Researcher: The target is a winged helix-turn-helix domain-containing protein from Pseudomonadota: MPTAEAVLKRAGKPLRVREIVERAVAAGNLESAGSTPENTLSALLQRNISRLGAASKFKKVGPGLYQLRGRD

The starting antibody Fv, with each chain numbered sequentially, is: VH: QVQLQESGPGLVKPSETLSLTCTVSGYSIGSSVAWGWIRQPPGKGLEWIGSISSDGRTNYNPSLKTRVTISVDTSKNQFSLKLSSVTAADTAVYYCARLSELESWRLGFYSLANDIWGQGTMVTVSS VL: QSALTQPPSASGSPGQSVTISCTGTSSDIGGDDFVSWYQQHPGKAPKLMIYEVSNRYSGVPDRFSGSKSGNTASLTVSGLQAEDEADYYCSSVADTDYDVFGGGTKLTVL

Backbone model:
């Protein structure tokens, strides 16, 4: 299970992209190697949701705010 | 084992509608993926046409979007392409492909890529 | 009419390394990490080799590697073998909504 999915599952609530990255780094599951990991993760989430629609495991619930899609 | 197979007429007259179907076996078309069409004119490169998610969300190549319709039929495990008002420039091999979530260890997320392709079907536009 | 620029050809002798470039803009390759590479032998469908810039797809030999710097992605084939002779296409995502391909590079093994 990718780190961002695991963070959102464990949180059980919407998180901002910055907090998803912070929790992933704190858990030792994401290296901060890129110059803008928050922007990279935001682009990945938006792309996933745009291409997969309701089939995406993720849902945007506000600006920069994401959660796992419920019982879909 | 997942297989994709294109089907449809190999010859289409100018100004008519090109219509193709991709039949998916070994995998549910309603799963957490998207389905795409890509074409390749003879001796030329790949051109993305568009994609459709299982819930019917479409994304189209802007240069083609006025002529393209992609649809999904979950009951038949198929998705389709219609390209209207064809000309000789639409002569190509047409591929269907699955756009899948692949693990991304570097970014801690899923990446999307076309991991499974059909064998392709040649469509010629000629009088 | 590709949105991404690749050299039309590349070549190397068996055992050498060859690098194929793919140049776009800040709105595709430079803006995110959605670069993929596909191999296509004559008469065959493309096969996914590399995704997300540098991740090898299942079953792809480790002599295939990918990287990115600025608006240019690169595919490197080391230890070149006769079977590597094929066309190679890069792809990326433009404006978040659609895929674009490079024009393709014909790799010849001398």
């Amino acid at each position: 299970m990718p780190t961002a999915e695991a963070v959102l599952k464990r949180a059980g609530k919407p998180l901002r992209v910055r907090e998803i990255v912070e929790r992933a780094v704190a858990a030792g599951n994401l290296e901060s190697a890129g110059s803008t990991p928050e922007n990279t993760l935001s682009a990945l989430l938006q792309r996933n949701i745009s291409r997969l629609g309701a089939a995406s495991k993720f849902k945007k619930v506000g600006p920069g705010l994401y959660q796992l899609r419920g019982r879909d | 084992q997942v297989q994709l197979q294109e089907s449809g007429p190999g010859l289409v007259k100018p100004s008519e509608t090109l219509s193709l179907t991709c039949t998916v076996s070994g995998y549910s078309i309603g799963s957490s993926v998207a389905w795409g069409w890509i074409r390749q004119p003879p001796g030329k490169g790949l051109e993305w046409i568009g994609s459709i998610s299982s819930d019917g969300r479409t994304n189209y190549n802007p240069s083609l979007k006025t002529r393209v319709t992609i649809s999904v039929d979950t009951s038949k495990n198929q998705f389709s392409l219609k390209l209207s008002s064809v000309t000789a420039a639409d002569t190509a091999v047409y591929y269907c492909a699955r756009l899948s979530e692949l693990e991304s260890w570097r970014l801690g997320f899923y990446s999307l890529a076309n991991d499974i392709w059909g064998q392709g079907t040649m469509v010629t536009v000629s009088s | 009419q590709s949105a991404l620029t690749q050299p039309p050809s590349a070549s190397g002798s068996p055992g050498q390394s060859v690098t194929i470039s793919c140049t776009g803009t800040s709105s595709d390759i430079g803006g995110d990490d959605f670069v993929s590479w596909y191999q296509q032998h004559p008469g065959k469908a493309p096969k996914l080799m590399i995704y997300e810039v540098s991740n090898r797809y299942s079953g792809v030999p480790d002599r295939f590697s990918g990287s990115k710097s600025g608006n240019t992605a690169s595919l490197t084939v080391s230890g070149l073998q006769a079977e590597d002779e094929a066309d190679y296409y890069c792809s990326s995502v433009a404006d978040t909504d659609y895929d674009v391909f490079g024009g393709g590079t014909k790799l010849t093994v001398l």

Modeller: All structures and binding effects here are computed, so however plausible they seem, none is a measurement.

Researcher: What does VL F34I in CDR-L1 do?

Modeller: It gives a better predicted binder and is carried forward. Phenylalanine lies against target A43, L44 and R47, and isoleucine keeps the first two. Nearby, VL D32 comes to rest on target T40 and A43, so the smaller hydrophobe may let the loop settle against this helix.

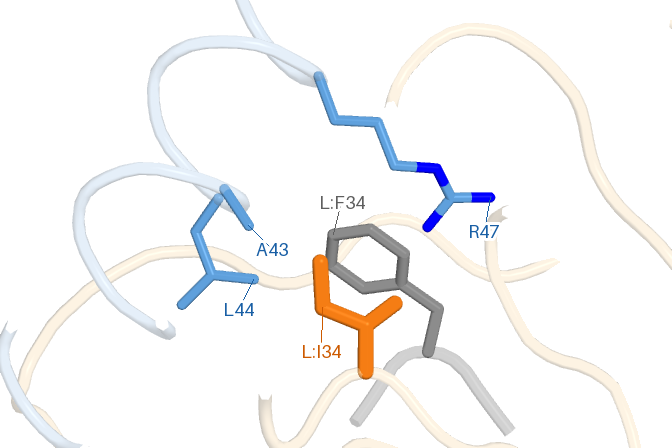
VL F34I beside target A43, L44 and R47, with the old side chain gray, the new one orange and the target blue. The close-ups each come from a single predicted structure, whose polar contacts are dashed; the discussion ignores those that don't recur across predictions.

Researcher: And VH R57K with VL D32Y and V93T?

Modeller: Predicted affinity is higher, and all three stay. In CDR-H2, lysine turns arginine's contact with target S50 into a backbone hydrogen bond. Tyrosine covers target T40 and A43 as aspartate did, offering a broad ring in place of a charge. Threonine, like valine, meets target R47. Their separate contributions are unknown.

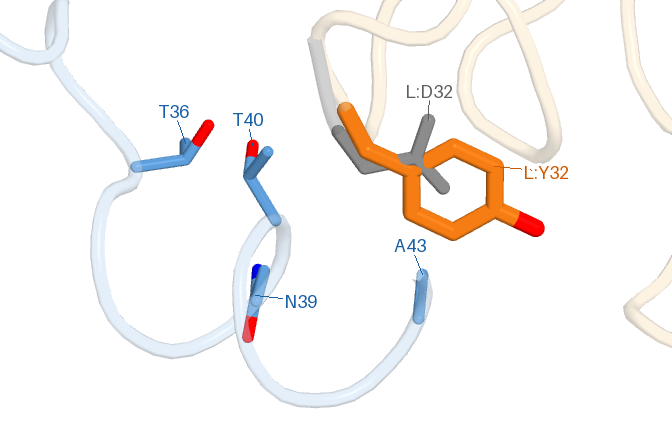
VL D32Y with target T36, N39, T40 and A43.

Researcher: What about VL D99E in CDR-L3?

Modeller: That variant is far inferior by the score. Glutamate keeps aspartate's salt bridges to target R47 and R51, but VL T93 loses target R47 and VL Y32 loses target T40. The extra methylene may displace neighbours even though the charge is unchanged.

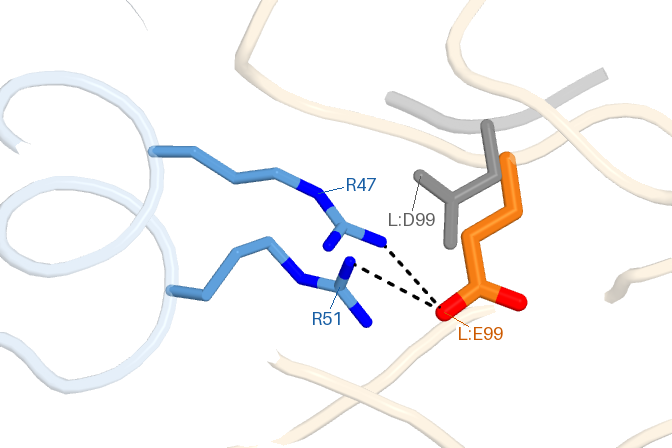
VL D99E with target R47 and R51.

Researcher: How does VH S53R in CDR-H2 fare?

Modeller: It is predicted to destabilize the complex greatly. Serine sits against target L52, whereas the arginine variant has no reliable placement and so no contacts to interpret. A long, charged side chain may simply not fit there.

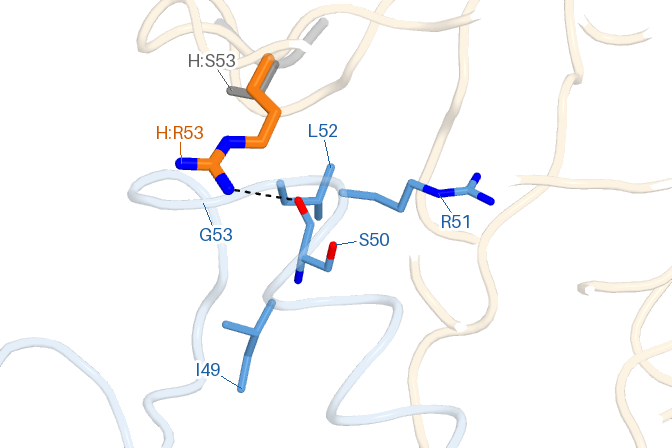
VH S53R with target S50, R51, L52 and G53.

Researcher: Suppose VH E101H and L112F are combined with VL Y98D.

Modeller: The result is a much poorer predicted binder. In the best design so far, VH E101 hydrogen-bonds to target N48, VH L112 lies against target R47, R51 and L52, and the VL Y98 backbone bonds to target R51. The variant's binding arrangement is too uncertain to show which substitution does the harm.

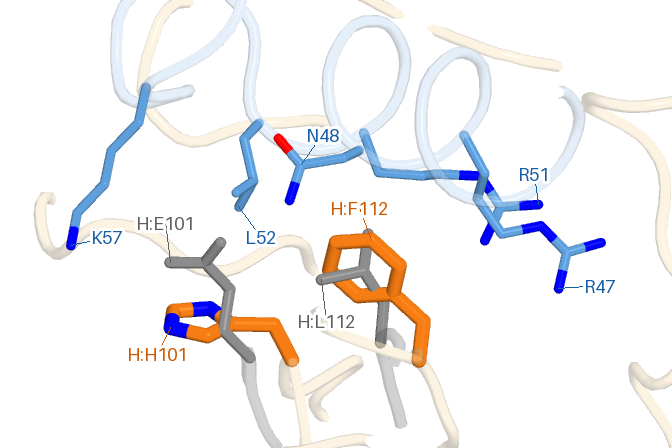
VH L112F and E101H with target R47, N48, R51, L52 and K57.

Researcher: What happens with VH Y110H in CDR-H3?

Modeller: Predicted affinity is lower. Tyrosine rests against target P2, E5 and F58 and hydrogen-bonds to target E5 and K57. Histidine gives all that up and only grazes target N48. It probably lacks the reach of tyrosine's ring and hydroxyl.

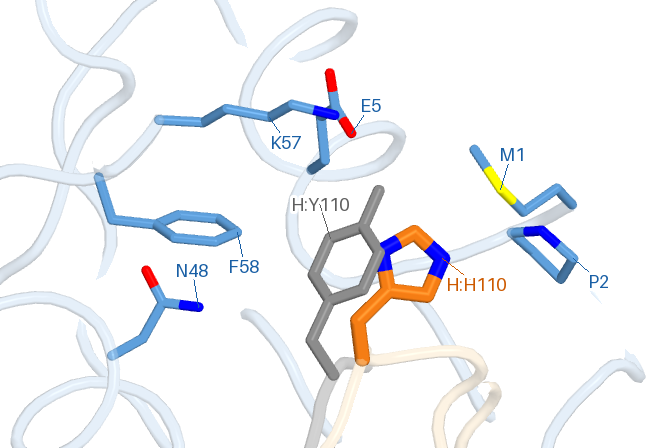
VH Y110H with target P2, E5, N48, K57 and F58.

Researcher: And VH S54G, E101K and R106L together?

Modeller: By the score, they are inferior to the best design so far. Glycine drops serine's faint contact with target A55, and leucine meets target T40 where arginine skimmed target residues 30 to 33. Lysine stays beside target L52 but loses glutamate's hydrogen bond to target N48. The VH G108 backbone also loses its bond to target A4. Either lost bond could matter.

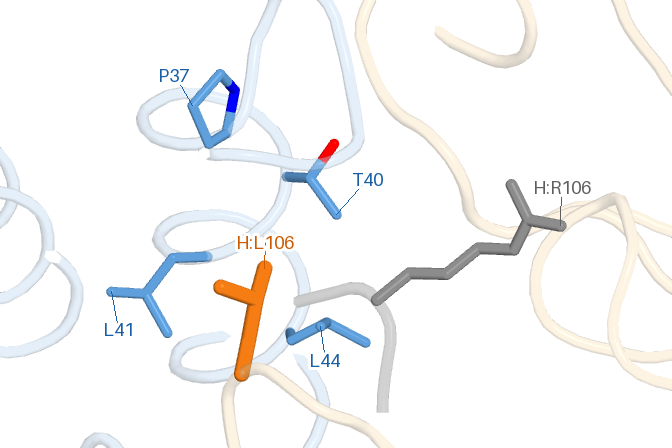
VH R106L near target P37, T40, L41 and L44, with the old binder laid onto the new pose.

Researcher: What if VH L112F is paired with VH G108A?

Modeller: The pair is predicted to destabilize the complex severely. Glycine makes backbone hydrogen bonds with target T3 and A4, and alanine keeps only the second. Phenylalanine retains leucine's contacts and adds target N48, but VH N59 loses target R51 and VL T93 loses target R47. Added bulk may crowd both sites, though neither substitution appears alone.

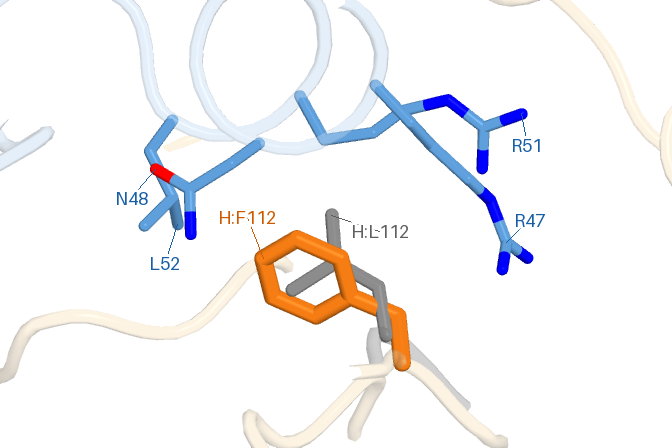
VH L112F with target R47, N48, R51 and L52.

Researcher: How does VH S53Q compare?

Modeller: Its predicted affinity is far lower. Glutamine touches target L52 just as serine does, while neighbouring VH D55 stops nestling against target A54. That small change hardly explains so large a drop, but together with the arginine variant it suggests there is little room here.

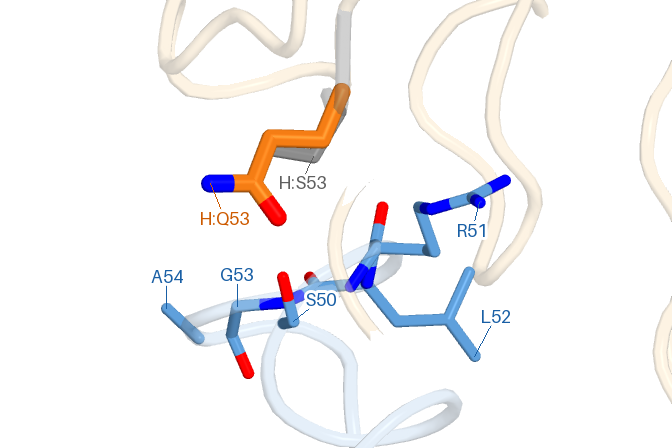
VH S53Q with target R51, L52, G53 and A54.

Researcher: What comes of VH S54K, L99P and L107I?

Modeller: They make a far poorer predicted binder. Lysine contacts target A55 more fully than serine, but proline gives up leucine's contact with target R51. Residue 107 moves from target P37 and T40 to a patch including target L44, L45 and F58, and VH E101 loses target N48 and L52. CDR-H3 appears rearranged, perhaps through proline's backbone constraint, and the new contacts do not compensate.

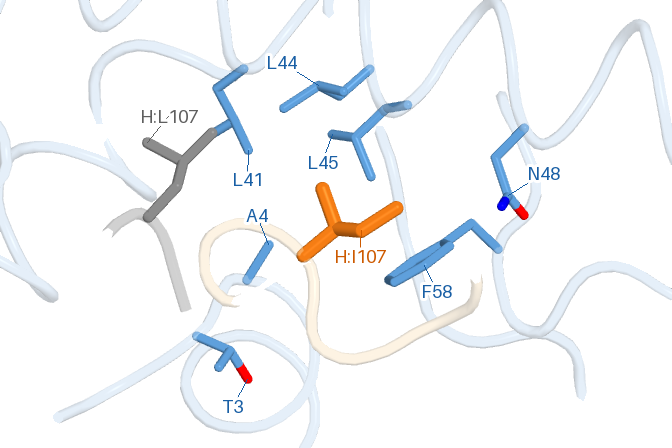
VH L107I near target A4, L44, L45, N48 and F58, with the old binder laid onto the new pose.

Researcher: And VL D97G in CDR-L3?

Modeller: This one is inferior by the score. Aspartate hydrogen-bonds to target S50 and, through its backbone, to target R51, while glycine only brushes them. VH N59 gains a bond to the target S50 backbone, but that seems not to offset the lost bonds and a probably looser loop.

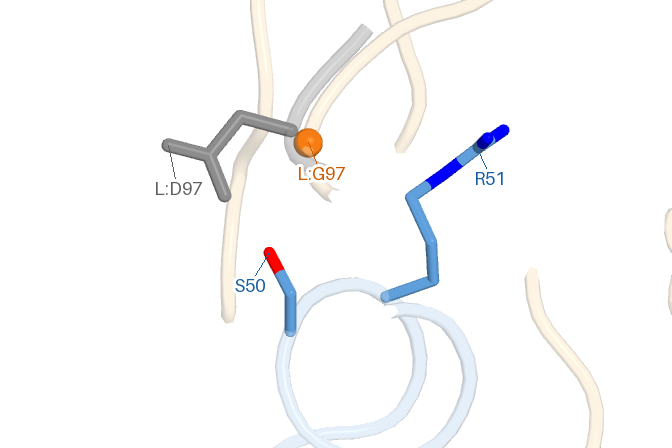
VL D97G with target S50 and R51.

Researcher: What about VH D55P with VH L107R?

Modeller: Together they lower predicted affinity. Proline touches target A54 and A55 but cannot reproduce aspartate's hydrogen bond to the target A54 backbone. Arginine trades leucine's contact with target P37 and T40 for scattered, glancing ones. Hydrogen bonds appear elsewhere, so the contacts give no clear cause.

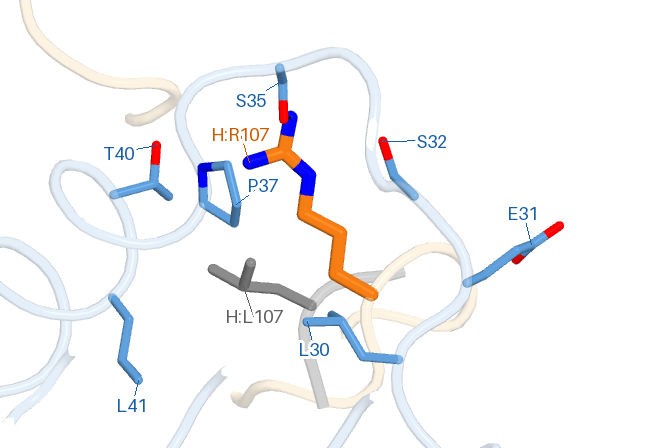
VH L107R with target L30, E31, S35, P37 and T40.

Researcher: How do VH S32N and VL N55D fare?

Modeller: They are predicted to stabilize the complex, and both are kept. In CDR-H1, asparagine settles against target A55, which serine only skims, and elsewhere VL T93 gains a hydrogen bond to target R47. VL residue 55 has no lasting target contact before or after, but its new charge could act at a distance, so the credit cannot be assigned.

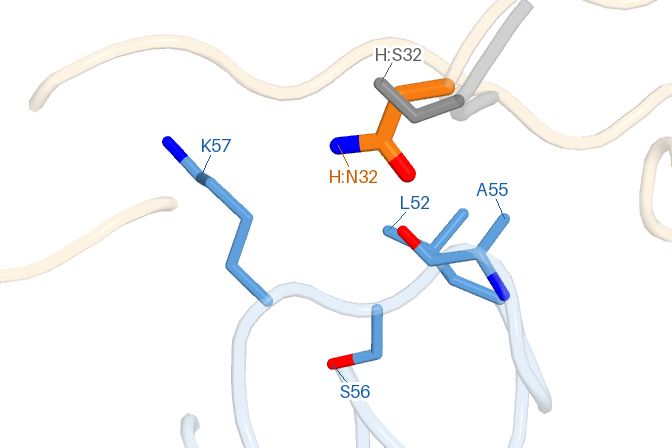
VH S32N with target L52, A55, S56 and K57.

Researcher: What does VH F109W do alongside VL Y32M?

Modeller: That variant is a much poorer predicted binder than the best design so far. Phenylalanine sits among target L41, L44, L45 and F58. Tryptophan leaves the last two and shifts toward target T3, A4, I20 and L30, while VH L107 loses target T40 and L44. Methionine keeps tyrosine's contacts with target T40 and A43. The larger ring may disturb CDR-H3, though methionine could contribute too.

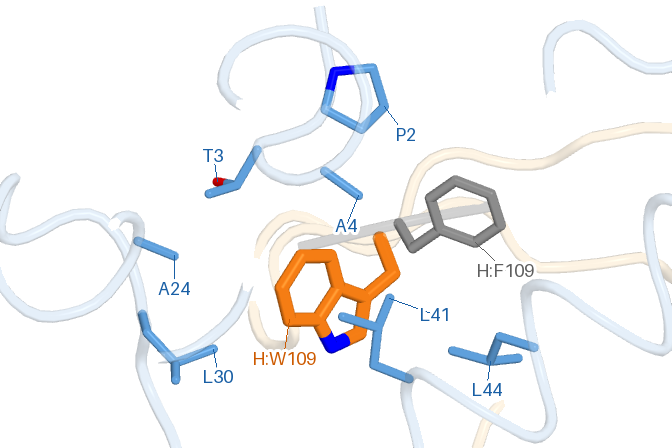
VH F109W with target T3, A4, L30, L41 and L44.

Researcher: And VH F109W with VL T96Q?

Modeller: Predicted affinity is lower. Here tryptophan keeps phenylalanine's contacts and adds target A4 and E5, so it can occupy the pocket. Glutamine, like threonine, lies against target A43, Q46 and R47, but both it and VL D97 lose backbone bonds to target R51, and VL T93 loses its bond to target R47. The weakened CDR-L3 network may be responsible, and tryptophan's own effect remains unresolved.

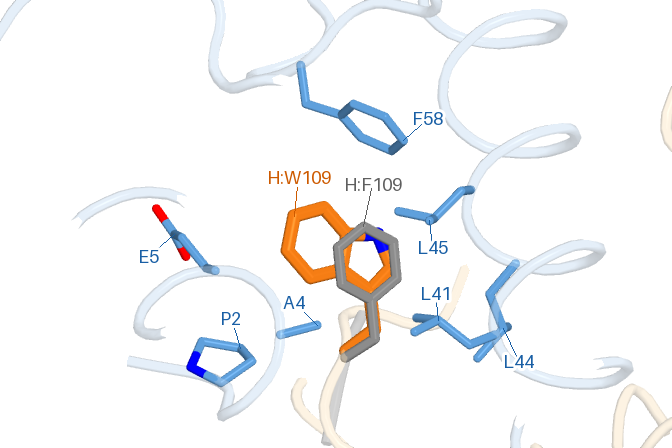
VH F109W with target A4, E5, L41, L44, L45 and F58.

Researcher: Which design is best overall?

Modeller: The one carrying VH S32N and R57K with VL D32Y, F34I, N55D and V93T. It is a far better predicted binder than the start, with a confidently modelled interface: VH: QVQLQESGPGLVKPSETLSLTCTVSGYSIGSNVAWGWIRQPPGKGLEWIGSISSDGKTNYNPSLKTRVTISVDTSKNQFSLKLSSVTAADTAVYYCARLSELESWRLGFYSLANDIWGQGTMVTVSS VL: QSALTQPPSASGSPGQSVTISCTGTSSDIGGYDIVSWYQQHPGKAPKLMIYEVSDRYSGVPDRFSGSKSGNTASLTVSGLQAEDEADYYCSSTADTDYDVFGGGTKLTVL

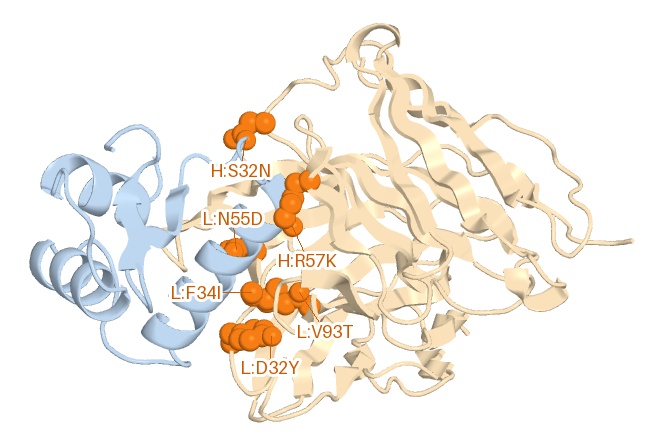
The final complex, with the target pale blue, the binder pale orange and side chains that differ from the start as orange spheres.

Researcher: What does this target want from a binder?

Modeller: The predictions favor a hydrophobic anchor and a closely fitted polar network. In CDR-H3, phenylalanine at VH 109 fills the pocket of target L41, L44, L45 and F58, tyrosine at VH 110 bonds to target E5 and K57, and glycine at VH 108 pairs with the target backbone at T3 and A4. Target R47 and R51 are best served by aspartate at VL 99, leucines at VH 99 and 112, and hydrogen bonds from VL T93, T96 and D97.

Around that core, the predictions favor isoleucine over phenylalanine at VL 34 and a small serine at VH 53. Tyrosine at VL 32, lysine at VH 57 and asparagine at VH 32 belong to the best design, though their support comes only from combinations.

They disfavor long side chains at VH 53, even one extra methylene at VL 99, and stripping the hydrogen bonds from VH 110 or VL 97. Combinations that add bulk at VH 108, 109 or 112, replace VH E101 or introduce proline at VH 55 or 99 also fare worse, even when they make new contacts.